# A helical minibinder against a bacterial GP-PDE domain

## The starting interface

The target was a bacterial GP-PDE domain-containing protein.

Target sequence: MRLIAHRGNFCGRIKGEENKPEYILSAIREGYDAEVDVWLQDGIYLGHDYPEYECDLDFLLKNHSRLWIHCKNVHALNHLSEIPSLNVFWHEKDAYTLTSQGFIWTYPHQKVCDKSVIVAKNSKYLKFQDCYGVCSDNLV

Starting binder: GYSKEQLRAMIRTLTDQIEALRATLIKMYDAAGLKYDPFAPNPDIDALDEVVYVLGKQVHRAKKELAAQ

Predicted complex (target, then binder):
Amino acid sequence: MRLIAHRGNFCGRIKGEENKPEYILSAIREGYDAEVDVWLQDGIYLGHDYPEYECDLDFLLKNHSRLWIHCKNVHALNHLSEIPSLNVFWHEKDAYTLTSQGFIWTYPHQKVCDKSVIVAKNSKYLKFQDCYGVCSDNLV
Amino acid sequence: GYSKEQLRAMIRTLTDQIEALRATLIKMYDAAGLKYDPFAPNPDIDALDEVVYVLGKQVHRAKKELAAQ
Repeated sequence: MRLIAHRGNFCGRIKGEENKPEYILSAIREGYDAEVDVWLQDGIYLGHDYPEYECDLDFLLKNHSRLWIHCKNVHALNHLSEIPSLNVFWHEKDAYTLTSQGFIWTYPHQKVCDKSVIVAKNSKYLKFQDCYGVCSDNLV
Repeated sequence: GYSKEQLRAMIRTLTDQIEALRATLIKMYDAAGLKYDPFAPNPDIDALDEVVYVLGKQVHRAKKELAAQ
């Protein structure tokens, strides 16, 4: 089962570090995948409520096998979905959405199946479920 | 020990209960006009997560025993 660091968190939420490129890389160094919030405007930015941290396409491409890219505006979804190596999606509160690589991004407490990546308060709650992965602030 | 048929019945029943529990809390919040936020501190959501974990562990044990037969 894949363990996915929500905004780079893996040992609890650290609000001041969420979506910083170096924080995302720290989760990857610990052996996790990472979910990252991405905006496309005059360039690529990371951030959950607004485009907060400057980034670039090279960051996404170098780390593509470990990144789950939550697009925060339609321009990001439109352009990044054309890059086959990137796994991108749009998700708010719908029970399910499909990622560009065929995974089912799943809202908390919804039914799971083999392709599901579900968001949860703690990955332990999904330890015995048949899902592809769990995205959480608490992976330890 | 349990027979293969008993284990299959346990797995089906517990899996159905897990799915029903997951759906019920959201329906109750909607019916009461309450905001459902699964990330907020909430004793009802935390209790649901713990029950789902315990039932899921029982399903896992039954699947392991079935595979061993």

All structures and binding effects described here were computed rather than measured.

The binder met the target with two helices and the loop between them. On its first helix, E19 formed a salt bridge with target K111, while R22 lay against target H109 and hydrogen-bonded to Q129. In the binder's loop, Y36, P38 and F39 covered target Y107, P108, H109 and V119, and the backbone of A40 bonded to target K121.

On the second helix, D46 paired with target K121, D49 bonded to target H109, and K63 paired with target D130. Binder Y53 rested on target K124, Y125 and F128, with binder K57 and H60 also against F128.

## The second helix and target Y125 to Q129

P38K+E50Y+Y53H was predicted to bind worse than the starting design. Binder P38 had rested on target Y107 and P108, E50 had grazed K124 and Y125, and Y53 had covered those two and F128. The variant had no reliable pose. Disturbing two hydrophobic contacts at once may have been the cause.

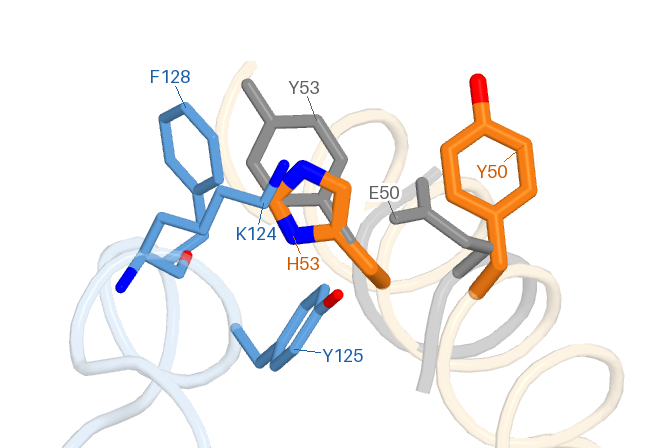
Y53H and E50Y laid onto the earlier pose near target K124, Y125 and F128, with old side chains gray, new ones orange and target residues blue. Throughout, dashed lines are the polar contacts of just the one model drawn; the description keeps to bonds found in a majority of the models.

G56E was expected to enhance affinity, and it became the running best. The glycine had hardly reached target F128 and Q129, whereas glutamate hydrogen-bonded to Q129. That bond, and glutamate's greater preference for a helix, could explain the gain. Elsewhere, binder Y29 gained contact with target P108, while binder R22 lost its bond to Q129 and E19 and Y36 loosened their hold.

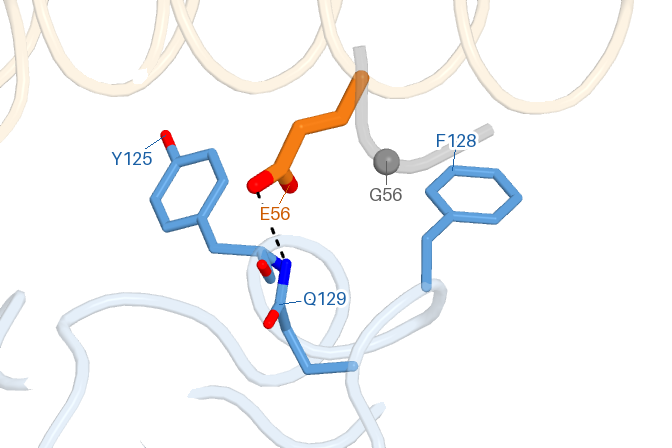
G56E beside target Y125, F128 and Q129.

Y53R was predicted to destabilize the complex. The tyrosine had lain across target K124, Y125 and F128, and with arginine no dependable pose emerged. A flexible cation probably substituted poorly for a ring between two aromatic residues and next to a lysine.

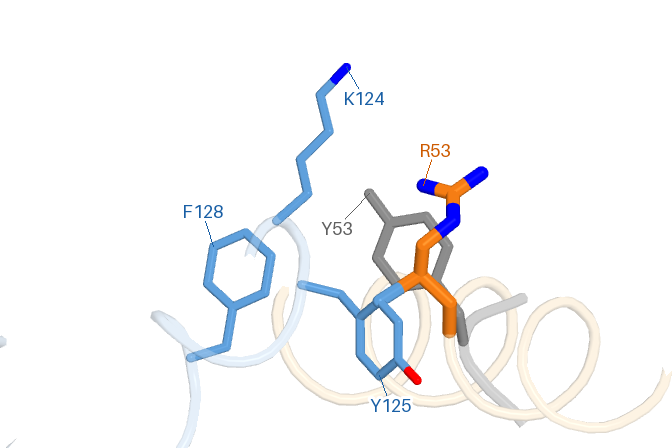
Y53R with target K124, Y125 and F128.

P41M+D46G+E56K was expected to be a much weaker binder. Binder P41 had only brushed target K121, but D46 had formed a salt bridge with it, and E56 had bonded to target Q129. The variant's placement was uncertain. Removing two acids near a lysine-rich surface and putting glycine in a helix were both plausible costs.

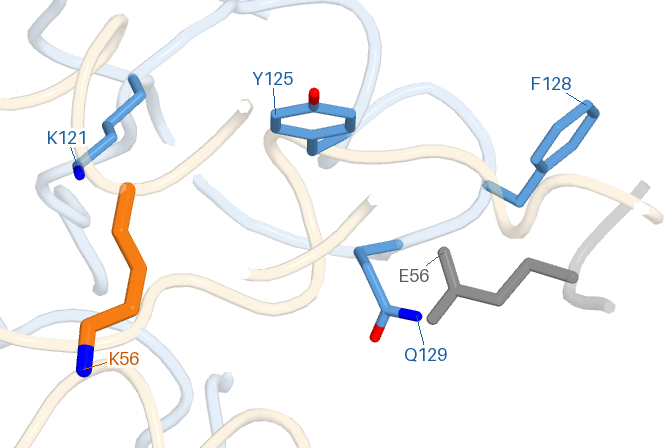
E56K laid onto the earlier pose, with target K121, Y125, F128 and Q129.

## Around target H109

Y29M+D37E+H60Y was predicted to leave binding about the same, and the running best stayed. At binder position 29, methionine kept the contact with target H109 and exchanged P108 for Y107. Binder E37 remained at the fringe of target R13, and Y60 lay on target F128 as histidine had. The replacements largely traded like for like.

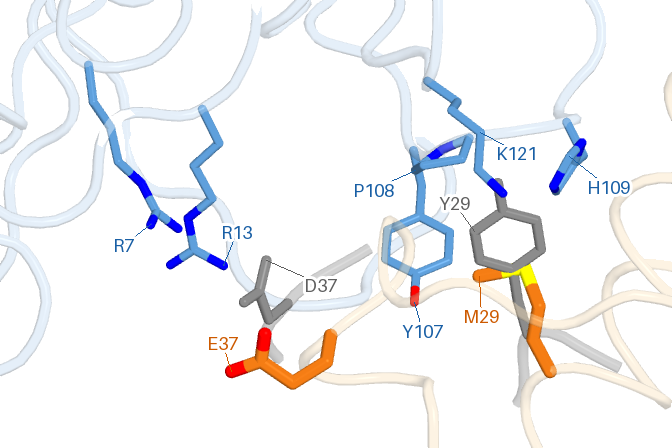
Y29M and D37E with target R7, R13, Y107, P108, H109 and K121.

D49E was predicted to stabilize the complex greatly and was carried forward. In the running best, the aspartate had hydrogen-bonded to target H109 and touched Y125. Glutamate kept both interactions and also pressed against H109. Its extra methylene probably let the carboxylate reach the histidine more comfortably while filling space beside it.

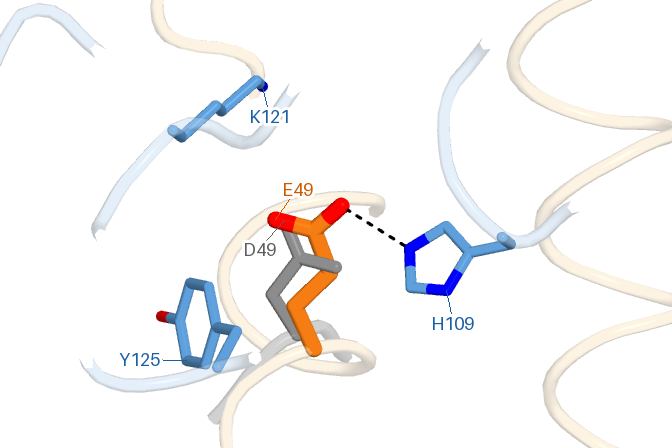
D49E among target H109, K121 and Y125.

R22Y+L25F+K57R was predicted to be very harmful. Binder R22 had bonded to target H109, L25 had sat against the same histidine, and K57 had lain on target F128. The variant could not be placed with confidence. Two new rings may have crowded H109, though no single replacement could be blamed.

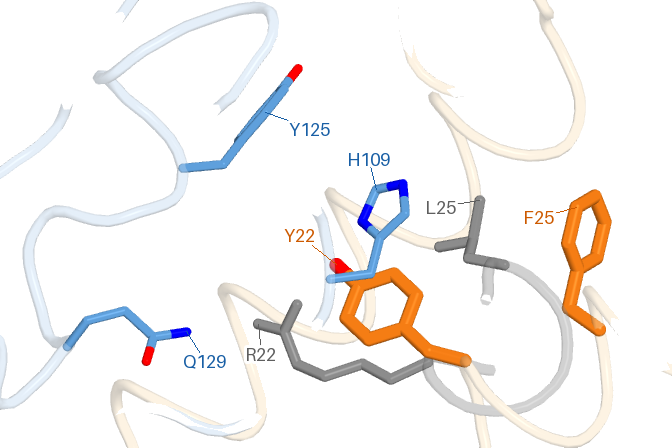
R22Y and L25F near target H109, Y125 and Q129.

## The charged rim and the connecting loop

E19D+Y36D+K57E was expected to be a stronger binder and became the running best. Binder positions 19 and 36 had no steady contacts by then, and afterward D19 only skimmed target K111. E57 lay on target F128 as lysine had.

Larger changes appeared elsewhere. Binder D30 formed a salt bridge with target K93, D37 formed one with target R13, and Y29 reached target K121, while P38 lost its hydrophobic contacts. The added negative charge may have suited the target's nearby lysines and arginines, but the credit belonged to the group.

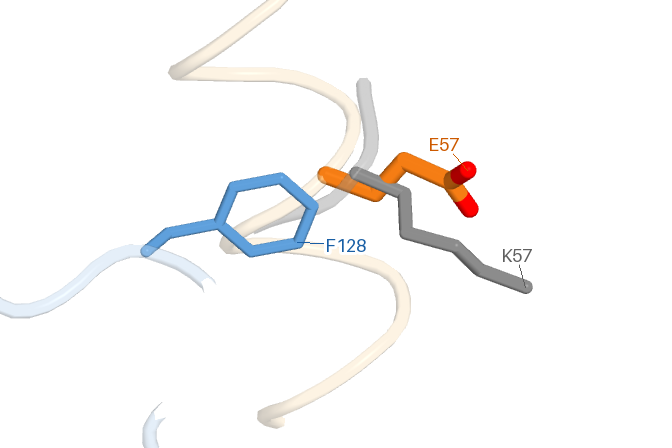
K57E beside target F128.

Y29F+D30N+L34F was predicted to bind much worse. Without its hydroxyl, binder residue 29 still covered target Y107, P108 and H109 but no longer reached K121. Neutral N30 lost the salt bridge to target K93, which binder F34 now leaned on. The added nonpolar contact apparently did not make up for the lost polar groups.

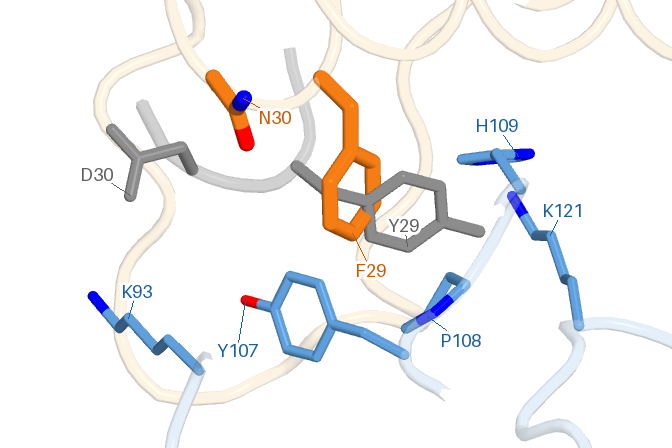
Y29F and D30N with target K93, Y107, P108, H109 and K121.

F39M was expected to reduce affinity. The phenylalanine in the binder's loop had rested on target P108 and V119. Methionine left P108 and spread across target H6, V119, A120, K121, S136 and D137. The wider contact did not explain the loss, although ordering a flexible side chain among partly polar neighbors may have been costly.

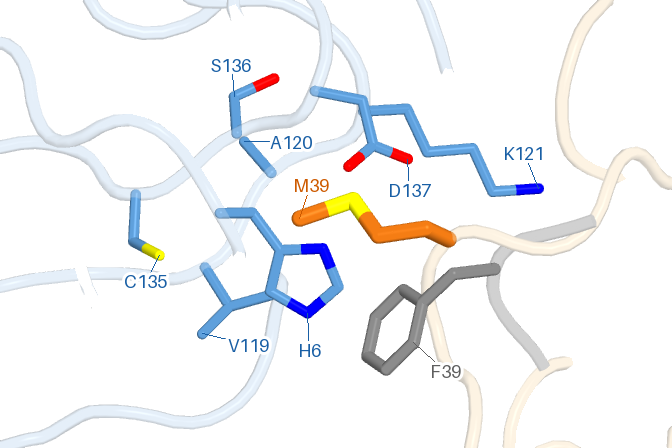
F39M with target H6, V119, A120, K121, C135, S136 and D137.

## The first helix and target Y107 to Q110

D19Q+R22Y+D30S was predicted to destabilize the complex severely. Binder Y22 still touched target H109 but lacked arginine's hydrogen bond. S30 gave up the salt bridge to target K93, and Q19 lost the faint contact with target K111. The loss of those polar interactions was a likely explanation.

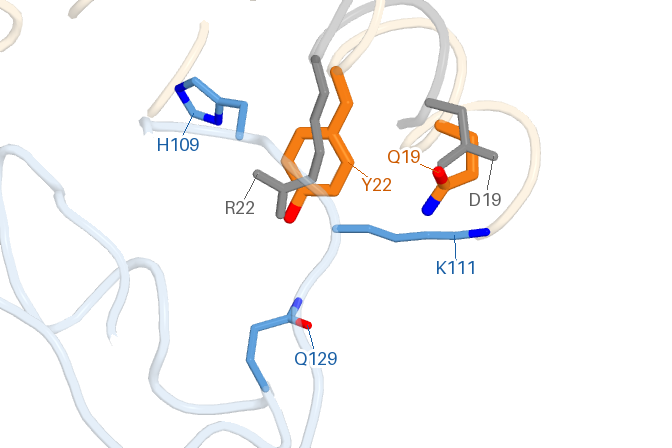
R22Y and D19Q near target H109, K111 and Q129.

I26M+N42K+E57D was expected to reduce affinity sharply. Binder I26 had sat firmly on target H109, whereas methionine only grazed P108, H109 and Q110. Binder residue 42 remained marginal to target K121 but now carried a like charge, and D57 kept the contact with target F128. Looser packing at 26 was the clearest change, though aspartate's poor helix preference may also have mattered.

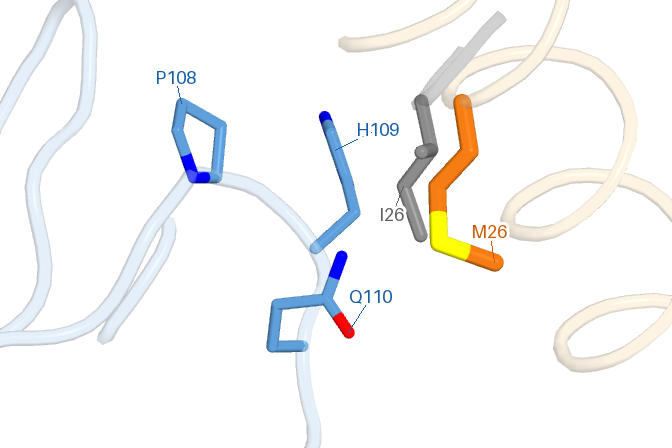
I26M beside target P108, H109 and Q110.

R22W+Y29H+E49D was predicted to bind far worse. All three original binder residues had contacted target H109, with R22 and E49 hydrogen-bonding to it, and the variant yielded no trustworthy pose. Reversing the favorable D49E replacement probably contributed, as may the bulkier residue at 22 and the smaller ring at 29.

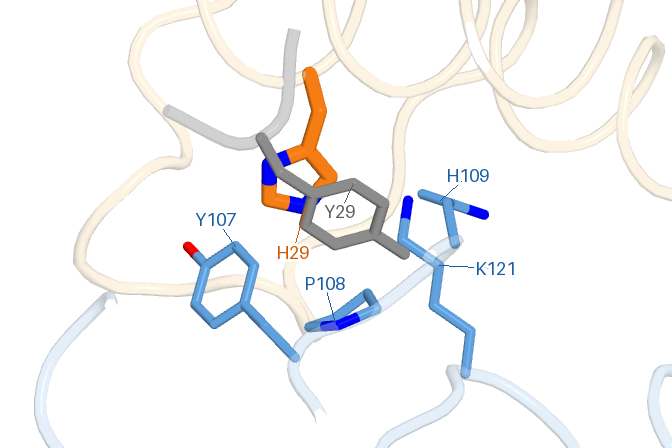
Y29H with target Y107, P108, H109 and K121.

## The contacts at target V119, F128 and Y107

F39L+Y53F+K64E was predicted to be helpful and became the running best. Binder L39 kept target V119 and released P108. F53 stayed on target Y125 and F128 but exchanged K124 for K127, suggesting that the ring mattered more than the hydroxyl. Binder residue 64 had no lasting contact before or after.

Elsewhere, binder I26 gained target Y107 and Q110, and D30 traded its salt bridge to target K93 for a backbone hydrogen bond with Y107. Closer seating of the first helix may have helped, but no replacement was tested alone.

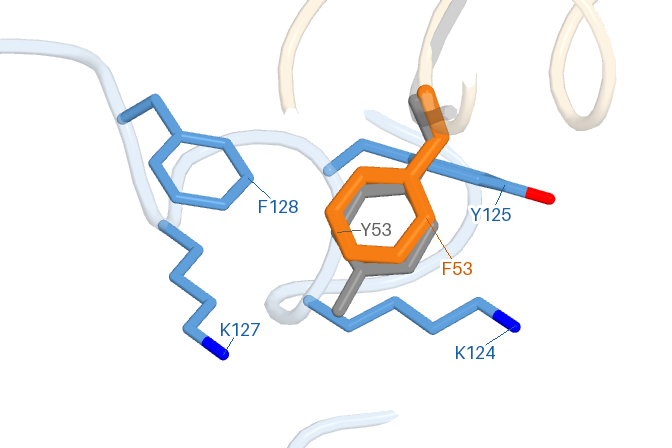
Y53F with target K124, Y125, K127 and F128.

I26T+D37S+E56D was expected to be a far weaker binder. Binder T26 kept target Y107 and hydrogen-bonded to Q110 but lost H109. S37 gave up the salt bridges to target R7 and R13. D56 still bonded to target Q129 and also touched F128, so the losses at 26 and 37 were the more visible explanations.

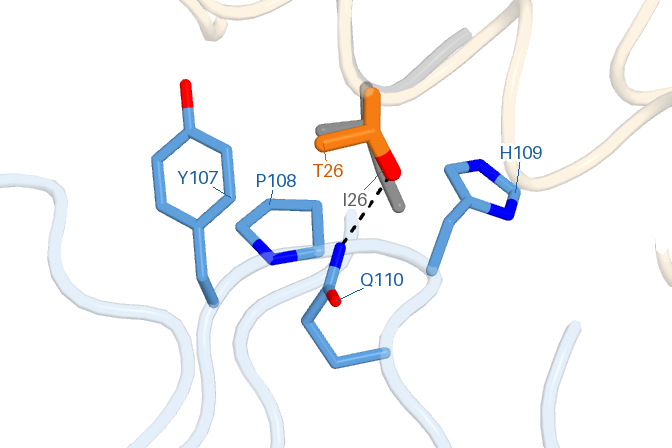
I26T with target Y107, P108, H109 and Q110.

L25F+P38V+L39Y was predicted to be strongly harmful. Binder F25 stayed on target H109. V38 reached target Y107 and P108 where proline had only brushed K121, and Y39 extended beyond target V119 to H6, S136 and D137. Meanwhile, binder I26 lost target H109 and Q110, and Y29 lost Y107. The added bulk may have unseated the first helix.

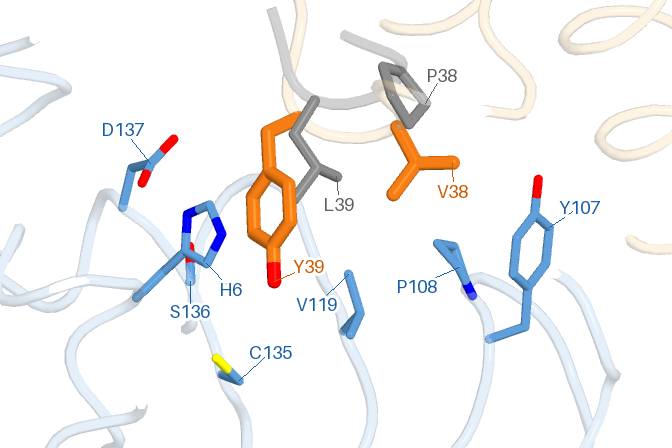
L39Y and P38V with target H6, Y107, P108, V119, C135, S136 and D137.

L39A was predicted to bind worse. Leucine had covered target V119, whereas alanine touched only D137. Binder P38 moved onto V119, and K35 and D36 found new contacts, but these apparently did not compensate. Taken with F39M, this suggested that the site needed a hydrophobic side chain of suitable shape as well as size.

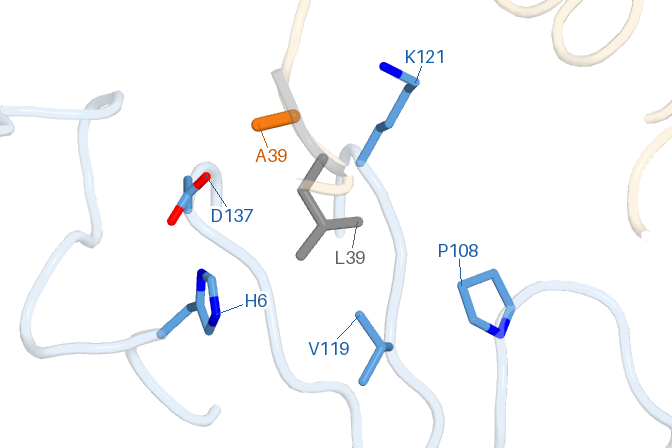
L39A with target H6, P108, V119, K121 and D137.

## The polar contacts at target H109 and K121

L25I+E49R+E56R was predicted to destabilize the complex greatly. Binder R49 kept target Y125 but lost the bond to H109 and brought a positive charge close to K121. I25 still touched target H109, and R56 still bonded to target Q129. The pose shifted, taking away binder R22's bond to H109 and moving it near target K111. Repulsion between like charges was a likely cause.

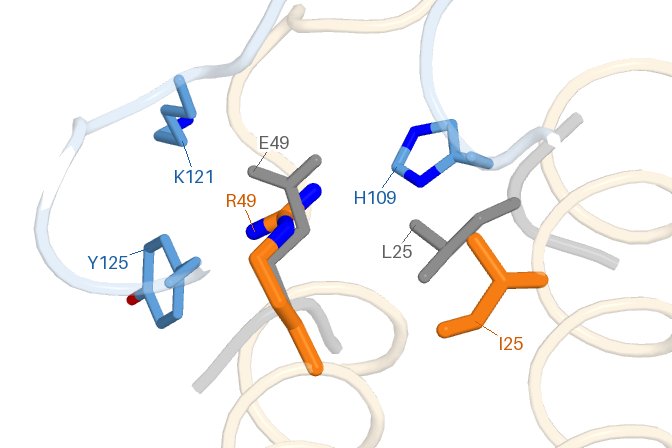
E49R and L25I near target H109, K121 and Y125.

R22K+P41Y+D46Y was expected to reduce affinity substantially. Binder K22 touched target H109 without arginine's hydrogen bond. Y46 lost the salt bridge to target K121 and scarcely reached Y125, while Y41 lost proline's light contacts. New hydrogen bonds from binder Y29 to target H109 and K121 apparently did not offset these losses or I26's retreat from H109 and Q110.

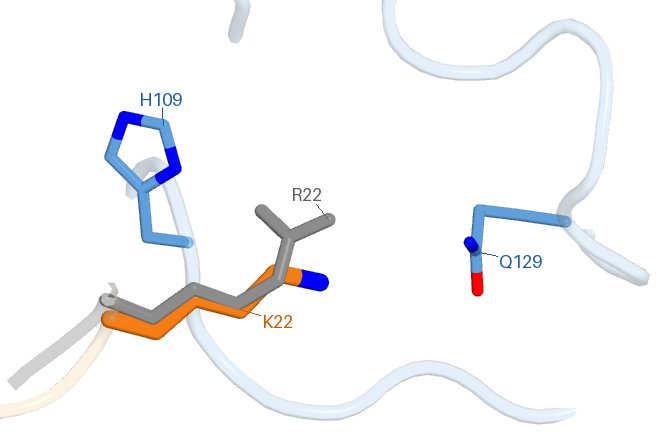
R22K beside target H109 and Q129.

## What the predictions favored

The best design overall carried E19D+Y36D+F39L+D49E+Y53F+G56E+K57E+K64E. It was predicted to bind far better than the start, and its interface was modelled with confidence.

Final binder: GYSKEQLRAMIRTLTDQIDALRATLIKMYDAAGLKDDPLAPNPDIDALEEVVFVLEEQVHRAKEELAAQ

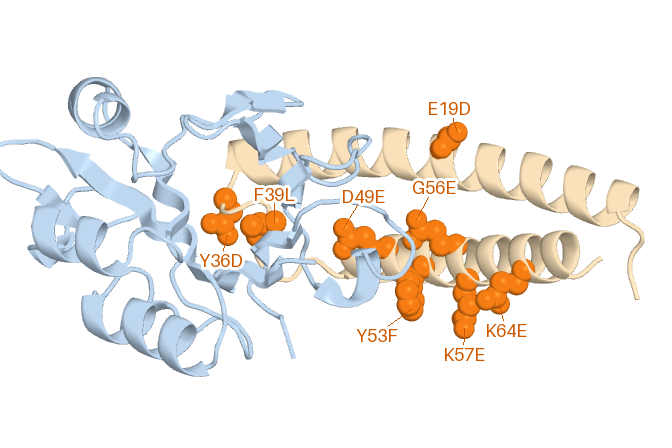
The final complex, with the target pale blue, the binder pale orange and side chains that differ from the start as orange spheres.

The predictions favored surrounding target H109 with hydrogen bonds from binder R22 and E49 and packing from L25, I26 and Y29. Glutamate at 49 had the strongest individual support. Glutamate at 56, bonded to target Q129, was also favored on its own. The evidence for 22, 25, 26 and 29 came only from combined replacements, and methionine at 29 was tolerated in one of them.

Two further sites favored hydrophobic side chains. Binder position 53 suited phenylalanine or tyrosine against target Y125 and F128. Position 39 suited leucine or phenylalanine against target V119, while methionine and alanine were each predicted to be harmful.

Around these sites, the predictions favored acids facing the target's basic residues: binder D37 with R7 and R13, D46 with K121, and E50 with K124. They argued against removing those acids, adding positive charge near target K121 or at binder position 53, and crowding target H109 with larger rings. Extra contacts in the binder's loop were no assurance of better predicted binding, particularly when the first helix lost its hold on the target.